# Side-chain changes in a nanobody modelled against a YdaS family protein

The target was a YdaS family helix-turn-helix protein from Terasakiella, possibly a single domain of it: MNDHLKEQAQQALKKALEPRGMKAAVSRAVGITIAAVSKWPVCPDEHVATVENVTGVSRQVLRPDLAEIFGKPPSAAE

The starting binder was a 123-residue nanobody (VHH): QVQLVETGGGLVQAGGSLRLSCAASGSTSSIYTMGWFRQAPGKEREFVATINWRRGITYYADSVKGRFTISRDNGKNMVYLQMHSLKPEDTAIYYCAATAPLLSNPFEPYRYWGQGTQVTVSS

Predicted structure:
Amino acid sequence: MNDHLKEQAQQALKKALEPRGMKAAVSRAVGITIAAVSKWPVCPDEHVATVENVTGVSRQVLRPDLAEIFGKPPSAAE
Amino acid sequence: QVQLVETGGGLVQAGGSLRLSCAASGSTSSIYTMGWFRQAPGKEREFVATINWRRGITYYADSVKGRFTISRDNGKNMVYLQMHSLKPEDTAIYYCAATAPLLSNPFEPYRYWGQGTQVTVSS
Repeated sequence: MNDHLKEQAQQALKKALEPRGMKAAVSRAVGITIAAVSKWPVCPDEHVATVENVTGVSRQVLRPDLAEIFGKPPSAAE
Repeated sequence: QVQLVETGGGLVQAGGSLRLSCAASGSTSSIYTMGWFRQAPGKEREFVATINWRRGITYYADSVKGRFTISRDNGKNMVYLQMHSLKPEDTAIYYCAATAPLLSNPFEPYRYWGQGTQVTVSS
């Protein structure tokens, strides 16, 4: 992952978790501590679907470095 | 682009109820998830509830769980926040927000925001 995509992934996760209470909701949904969630440098591969569901931020935004692997995101029309 | 308009705010006594509505218009096929957030003066913006637009899966902040219900009507492009057992601590401006599924700005993942509706809970 190049430095620009890493920075984008870091900022997307930071912004997704920034509202008060969001880390706690992600922590409960993923099944780990809030402290563990707070230490994530980017959204982990194995949790990206869950974080997307809780925060509403798509996996392609959370992990732009993996967007080709994820493929086209579902739209409101899906 | 999408426009979001919140309605339903107001003044209510502690223990009371309110229902907030958020109407989405414009390019609504680009909406992925809708959410409610709130901000009291001098405090950080707080997550309240989210609902996945297509699947209807909901998540709530601990501070509102059991008292608030988020729901949607995709046919009318509406999202609701039903609030019960309101407390003075719920006093805030409530914002409706929406995400899109494609990367547009990693610094603002909730791309669309309403202007907010004031909820004031007096004791």

The site comprised target helix residues between Gln8 and Arg28, the stretch from Glu52 to Val61, and the tail from Pro73 to Glu78. All three binder CDRs and part of the framework touched it. Numbering is sequential along each chain and follows no antibody scheme. All structures, and all judgements of whether binding rose, fell or held, were computed rather than measured. Each variant was built on and compared with the reference, the best design up to that point.

## 1. Y59D, P101N and P109A

In the binder's CDR2, Tyr59 lay against target Asn53 and Val54. In CDR3, Pro101 touched target Pro73 and hydrogen-bonded through its backbone to Ser58, while Pro109 met Lys15 and Val57. Grafting the three mutations onto the reference greatly loosened its predicted grip. No reliable complex emerged. Losing two prolines may have made CDR3 too flexible, but the mutations could not be judged separately.

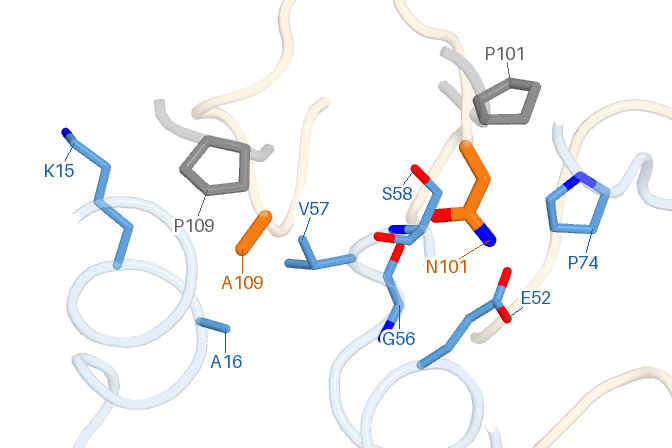
P101N and P109A near target Lys15, Val57 and Ser58, with old side chains gray, new ones orange and target residues blue. In every panel, a dashed line is a polar contact in that particular model; the description keeps to bonds found in a majority of the models.

## 2. T50L

Binder Thr50, in CDR2, hydrogen-bonded to the backbone of target Val54. With leucine there, the binder was expected to bind less avidly than the reference. Its placement became uncertain. Leucine cannot replace a hydroxyl's hydrogen bond, and in this setting apparently offered too little in return.

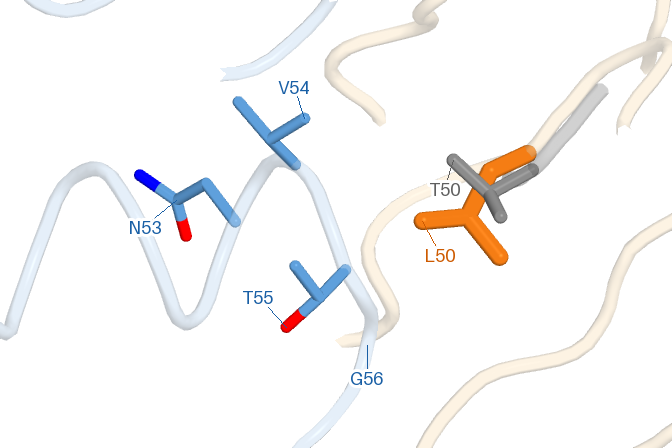
T50L beside target Val54, Thr55 and Gly56.

## 3. Y59H, L103F and P109D

These mutations altered binder Tyr59, against target Asn53 and Val54, and two CDR3 residues: Leu103, against Val61, and Pro109, against Lys15 and Val57. The result was probably a much worse binder, with no convincing bound arrangement. Aspartate might have paired with target Lys15, but its charge would suit the neighbouring Val57 poorly. The other mutations could equally have been responsible.

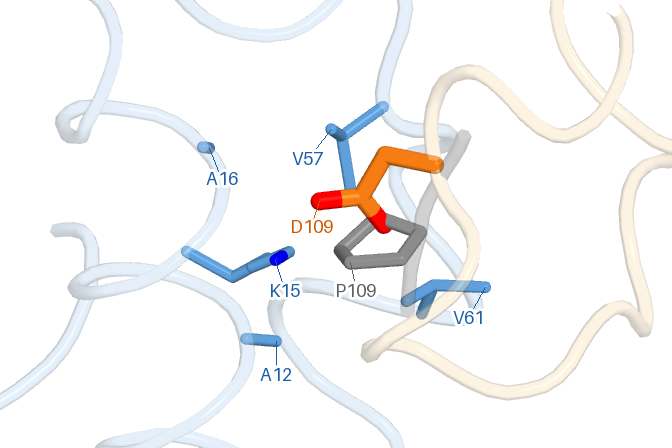
P109D near target Ala12, Lys15 and Val57.

## 4. Y110L

Tyr110, in the binder's CDR3, hydrogen-bonded to the backbone of target Thr55. Substituting leucine sharply weakened the predicted hold, and the interface could no longer be modelled dependably. The shorter, nonpolar side chain lacked both ring and hydroxyl, suggesting that reaching the target backbone with a polar tip mattered.

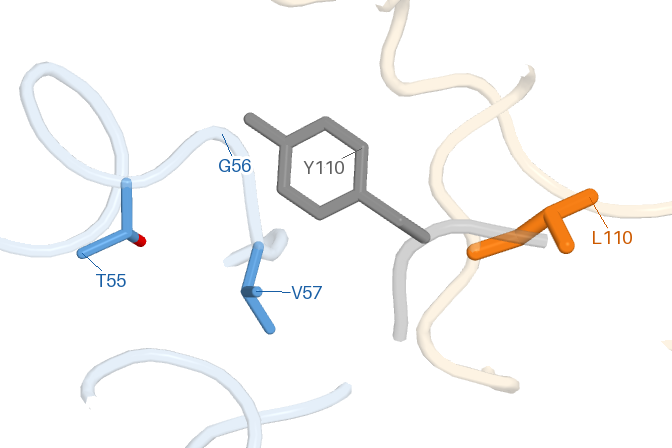
Y110L near target Thr55, Gly56 and Val57.

## 5. I31T

Binder Ile31, in CDR1, only grazed target Ser75 and Ala76. The threonine variant was predicted to bind less tightly than the reference and had no well-defined position on the target. Such marginal contacts did not explain the decline.

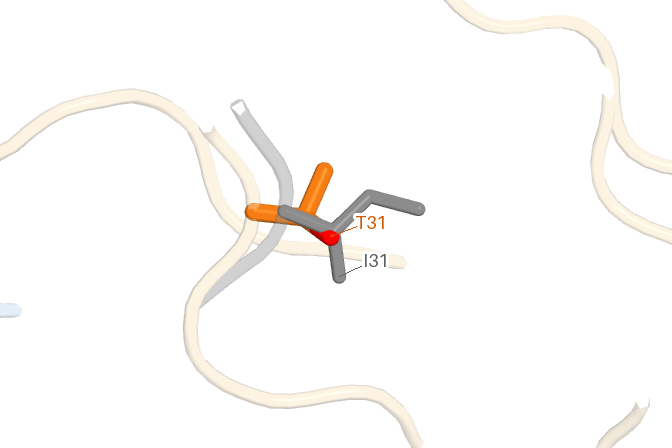
I31T laid onto the reference's pose, with no target residue close enough to be drawn.

## 6. T33S, T50L and P109V

Binder Thr33, in CDR1, rested on target Gly56, Thr50 bonded to the Val54 backbone, and Pro109 touched Lys15 and Val57. Together the mutations gave what was probably a better binder, and it became the reference.

Ser33 stayed on Gly56, Leu50 settled against Thr55 and Gly56, and Val109 added target Ala12 to proline's former contacts. Binder Tyr110 gained a hydrogen bond to the Ala16 backbone and contact with Pro19 and Val57. CDR3 may therefore have seated more closely. No single mutation could be credited, but since T50L alone had been unfavourable, its effect evidently depended on its companions.

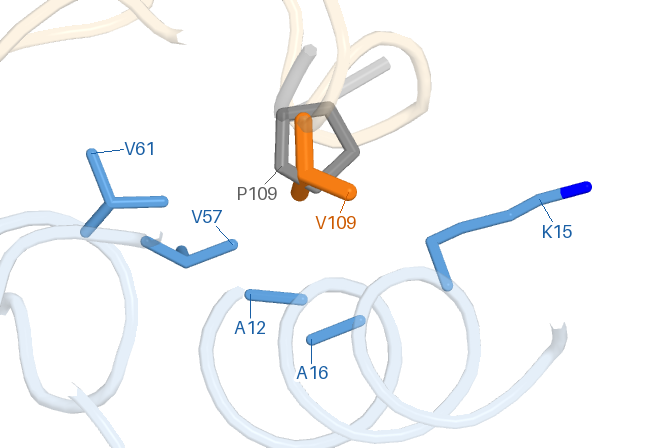
P109V near target Ala12, Lys15 and Val57.

## 7. L102R, L103Y and Y110F

In the binder's CDR3, Leu102 touched target Gln60 and Pro73, and Leu103 touched Val61. Tyr110 bonded to the Ala16 and Thr55 backbones and lay against Ala16, Pro19 and Val57. Adding these mutations severely loosened the modelled grip, leaving no credible complex. Phenylalanine, like leucine earlier, lacked the hydroxyl at position 110, although larger, more polar replacements for the two leucines may also have hurt.

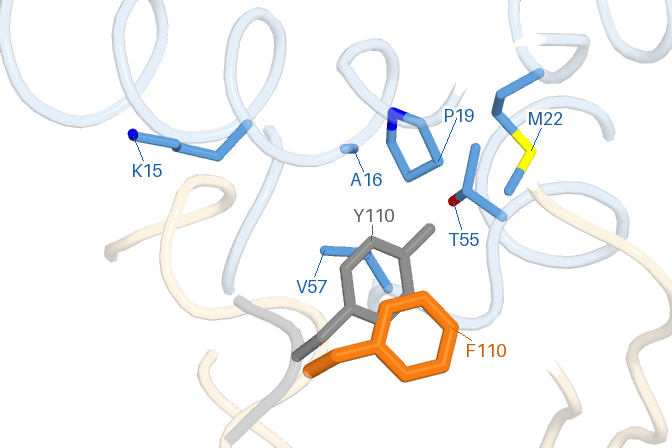
Y110F laid onto the reference's pose, near target Ala16, Pro19, Thr55 and Val57.

## 8. R54L, P106S and V109W

Binder Arg54, in CDR2, touched target Pro74 and Glu78 and bonded to the latter's backbone. In CDR3, Pro106 met Gln8, and Val109 met Ala12, Lys15 and Val57. The variant was expected to bind far less avidly, and its docking was unresolved. Tryptophan may have been too bulky for valine's place, though it was not tested alone.

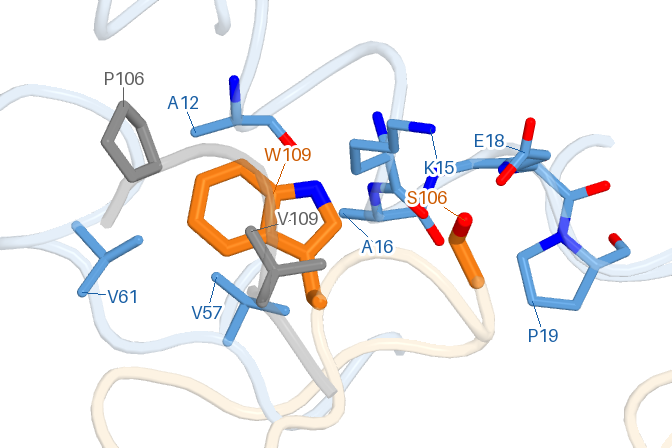
V109W and P106S laid onto the reference's pose, with target Ala12, Lys15 and Val57 among the residues drawn.

## 9. P106S

This variant changed only binder Pro106, which lay against target Gln8. It was probably a far poorer binder, again without a trustworthy interface. Proline restricts the backbone, so its main role may have been to shape CDR3. This mutation alone could have accounted for the preceding result.

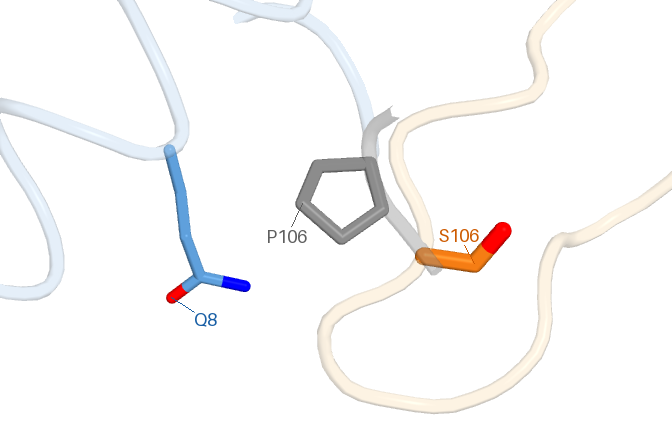
P106S beside target Gln8.

## 10. I31Y

Binder Ile31 now just brushed target Ala76. Introducing tyrosine greatly weakened the predicted grip, and no dependable binding mode remained. Both a smaller and a larger polar replacement had now fared badly. The contacts did not say why, but isoleucine may have supported CDR1 itself.

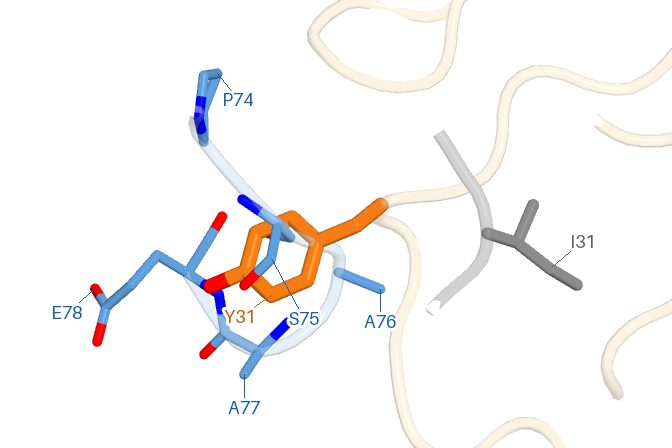
I31Y laid onto the reference's pose, near target Ser75 and Ala76.

## 11. Y59N, P101V and P106Y

Binder Tyr59 still touched target Asn53 and Val54, Pro101 engaged Ser58 and Pro73, and Pro106 met Gln8. With all three replaced, the binder was predicted to bind much more weakly and could not be placed with assurance. Every variant lacking Pro106 had fared badly, so little could be inferred about the other two mutations.

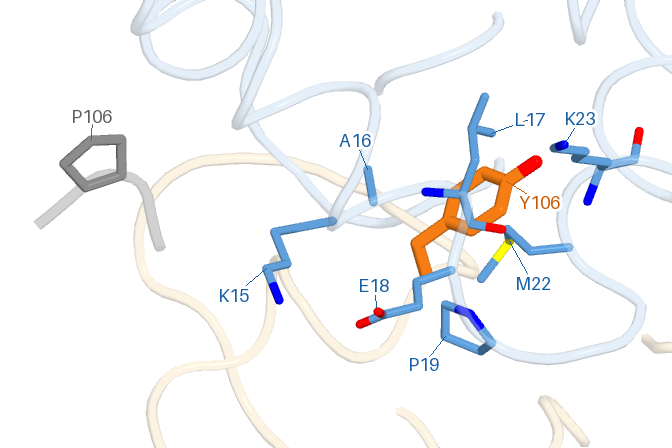
P106Y laid onto the reference's pose, with target Lys15, Pro19 and Met22 among the residues drawn.

## 12. R54I

Binder Arg54 lay along target Pro74 and Glu78, bonding to the Glu78 backbone. Isoleucine was probably a neutral change and was not retained. It touched Pro74, Ser75 and Ala76, while binder Ser33 gained a bond to the Gly56 backbone and Pro106 reached Ala12. The new contacts may have offset the lost ones, and a positive charge appeared dispensable here.

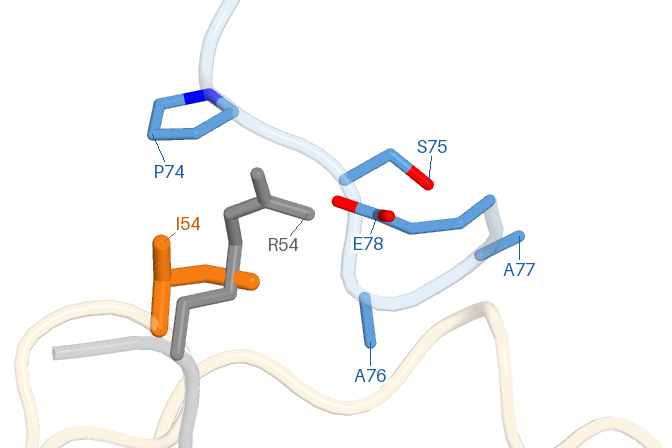
R54I beside the target tail from Pro74 to Glu78.

## 13. L50N

Binder Leu50 rested against target Thr55 and Gly56. Grafting asparagine onto the reference improved its predicted grip, and the mutation was carried forward. Asn50 hydrogen-bonded to the backbones of Val54 and Thr55, suggesting that an amide suited this exposed main chain better than a hydrocarbon. Binder Ser33 also bonded to the Gly56 backbone and Phe37 gained contact with Met22, although Tyr110 lost its Ala16 bond and Pro19 contact.

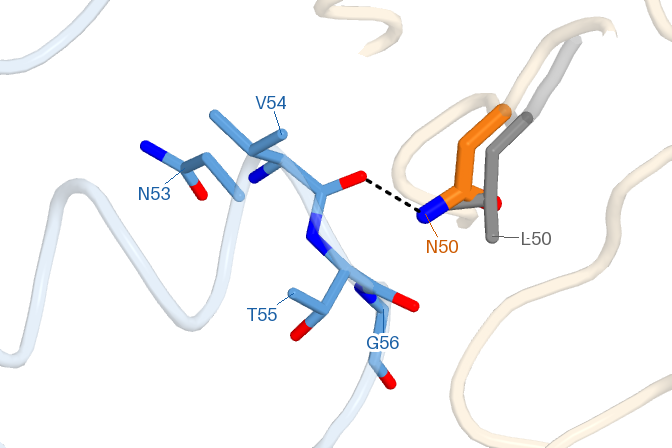
L50N beside target Val54, Thr55 and Gly56.

## 14. Y59S

The ring of binder Tyr59 lay against target Asn53 and Val54. The serine variant was expected to bind more avidly and became the reference. Ser59 still touched Val54 and now hydrogen-bonded to its backbone, while binder Ile57 met Asn53. Asn50 lost its bonds to Val54 and Thr55, so the gain may have reflected a closer local fit rather than extra hydrogen bonding. Earlier replacements at position 59 had all accompanied CDR3 mutations, which obscured their own effects.

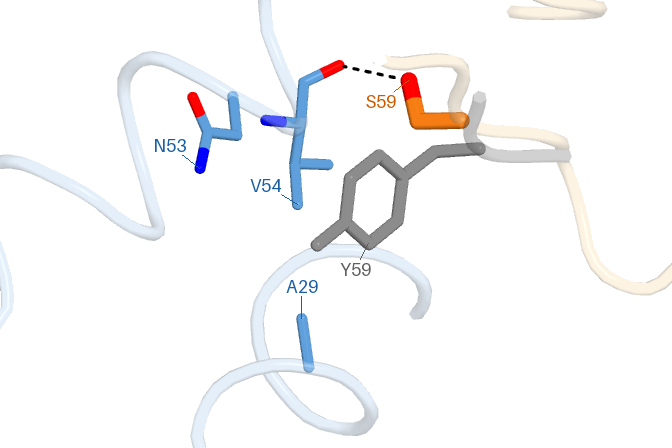
Y59S beside target Asn53 and Val54.

## 15. R55L

Binder Arg55, in CDR2, sat near the like charge of target Arg59. Leucine probably made a worse binder and was not kept. It formed no persistent target contact, and the backbone of binder Tyr60 lost its bond to target Arg28. Any relief of repulsion was apparently outweighed, perhaps by a shift in CDR2.

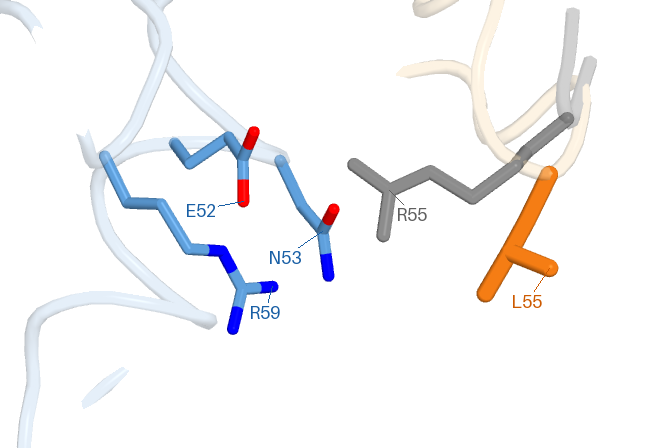
R55L near target Glu52, Asn53 and Arg59.

## 16. R54Q

Binder Arg54 now touched target Ala76 and Glu78. Glutamine left the predicted grip essentially unchanged, and the reference stood. Gln54 still met Glu78. As with isoleucine, the result suggested that this position facing the target's tail tolerated varied chemistry.

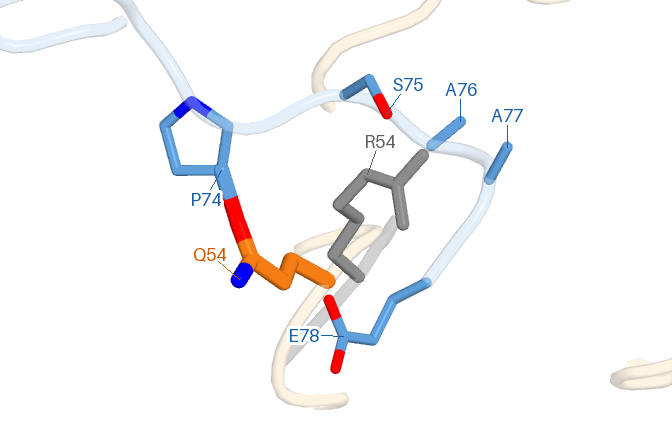
R54Q near target Ala76 and Glu78.

## The final design and the target's preferences

The best design was variant 14, which differed from the start by T33S, T50N, Y59S and P109V: QVQLVETGGGLVQAGGSLRLSCAASGSTSSIYSMGWFRQAPGKEREFVANINWRRGITSYADSVKGRFTISRDNGKNMVYLQMHSLKPEDTAIYYCAATAPLLSNPFEVYRYWGQGTQVTVSS

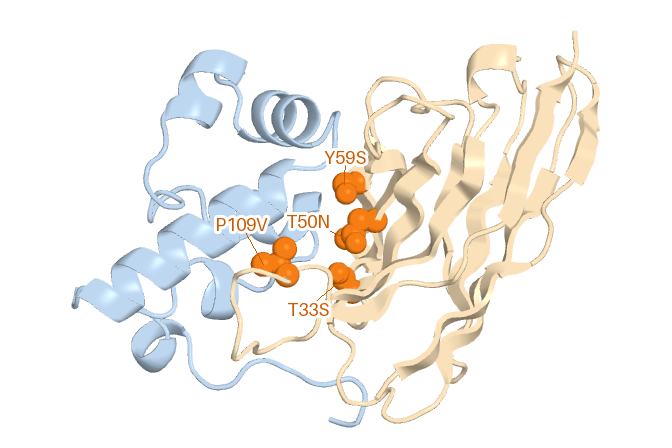
The whole final complex, with the target pale blue, the binder pale orange and side chains that differ from the start as orange spheres.

This design had a confidently modelled interface and was predicted to bind far better than the start. Binder Phe37 and Phe47 covered target Met22, Asp62 formed a salt bridge with Arg28, and Tyr32 bonded to Glu52. None of these residues was mutated, so their importance remained untested.

The predictions favoured small polar binder side chains facing the target backbone from Val54 to Gly56: serine at 59, asparagine at 50 and, less certainly, serine at 33. In CDR3 they favoured proline at 106 and tyrosine at 110, whose hydroxyl could reach the Ala16 and Thr55 backbones. Compact nonpolar residues at 101, 102, 103 and 109 suited the surface around target Ala12, Val57, Val61 and Pro73, although those positions were changed only in combinations. Position 54 was tolerant. The predictions argued against replacing Pro106, Tyr110 or Ile31, and against exchanging Arg55 for leucine, despite its apparent charge conflict with the target.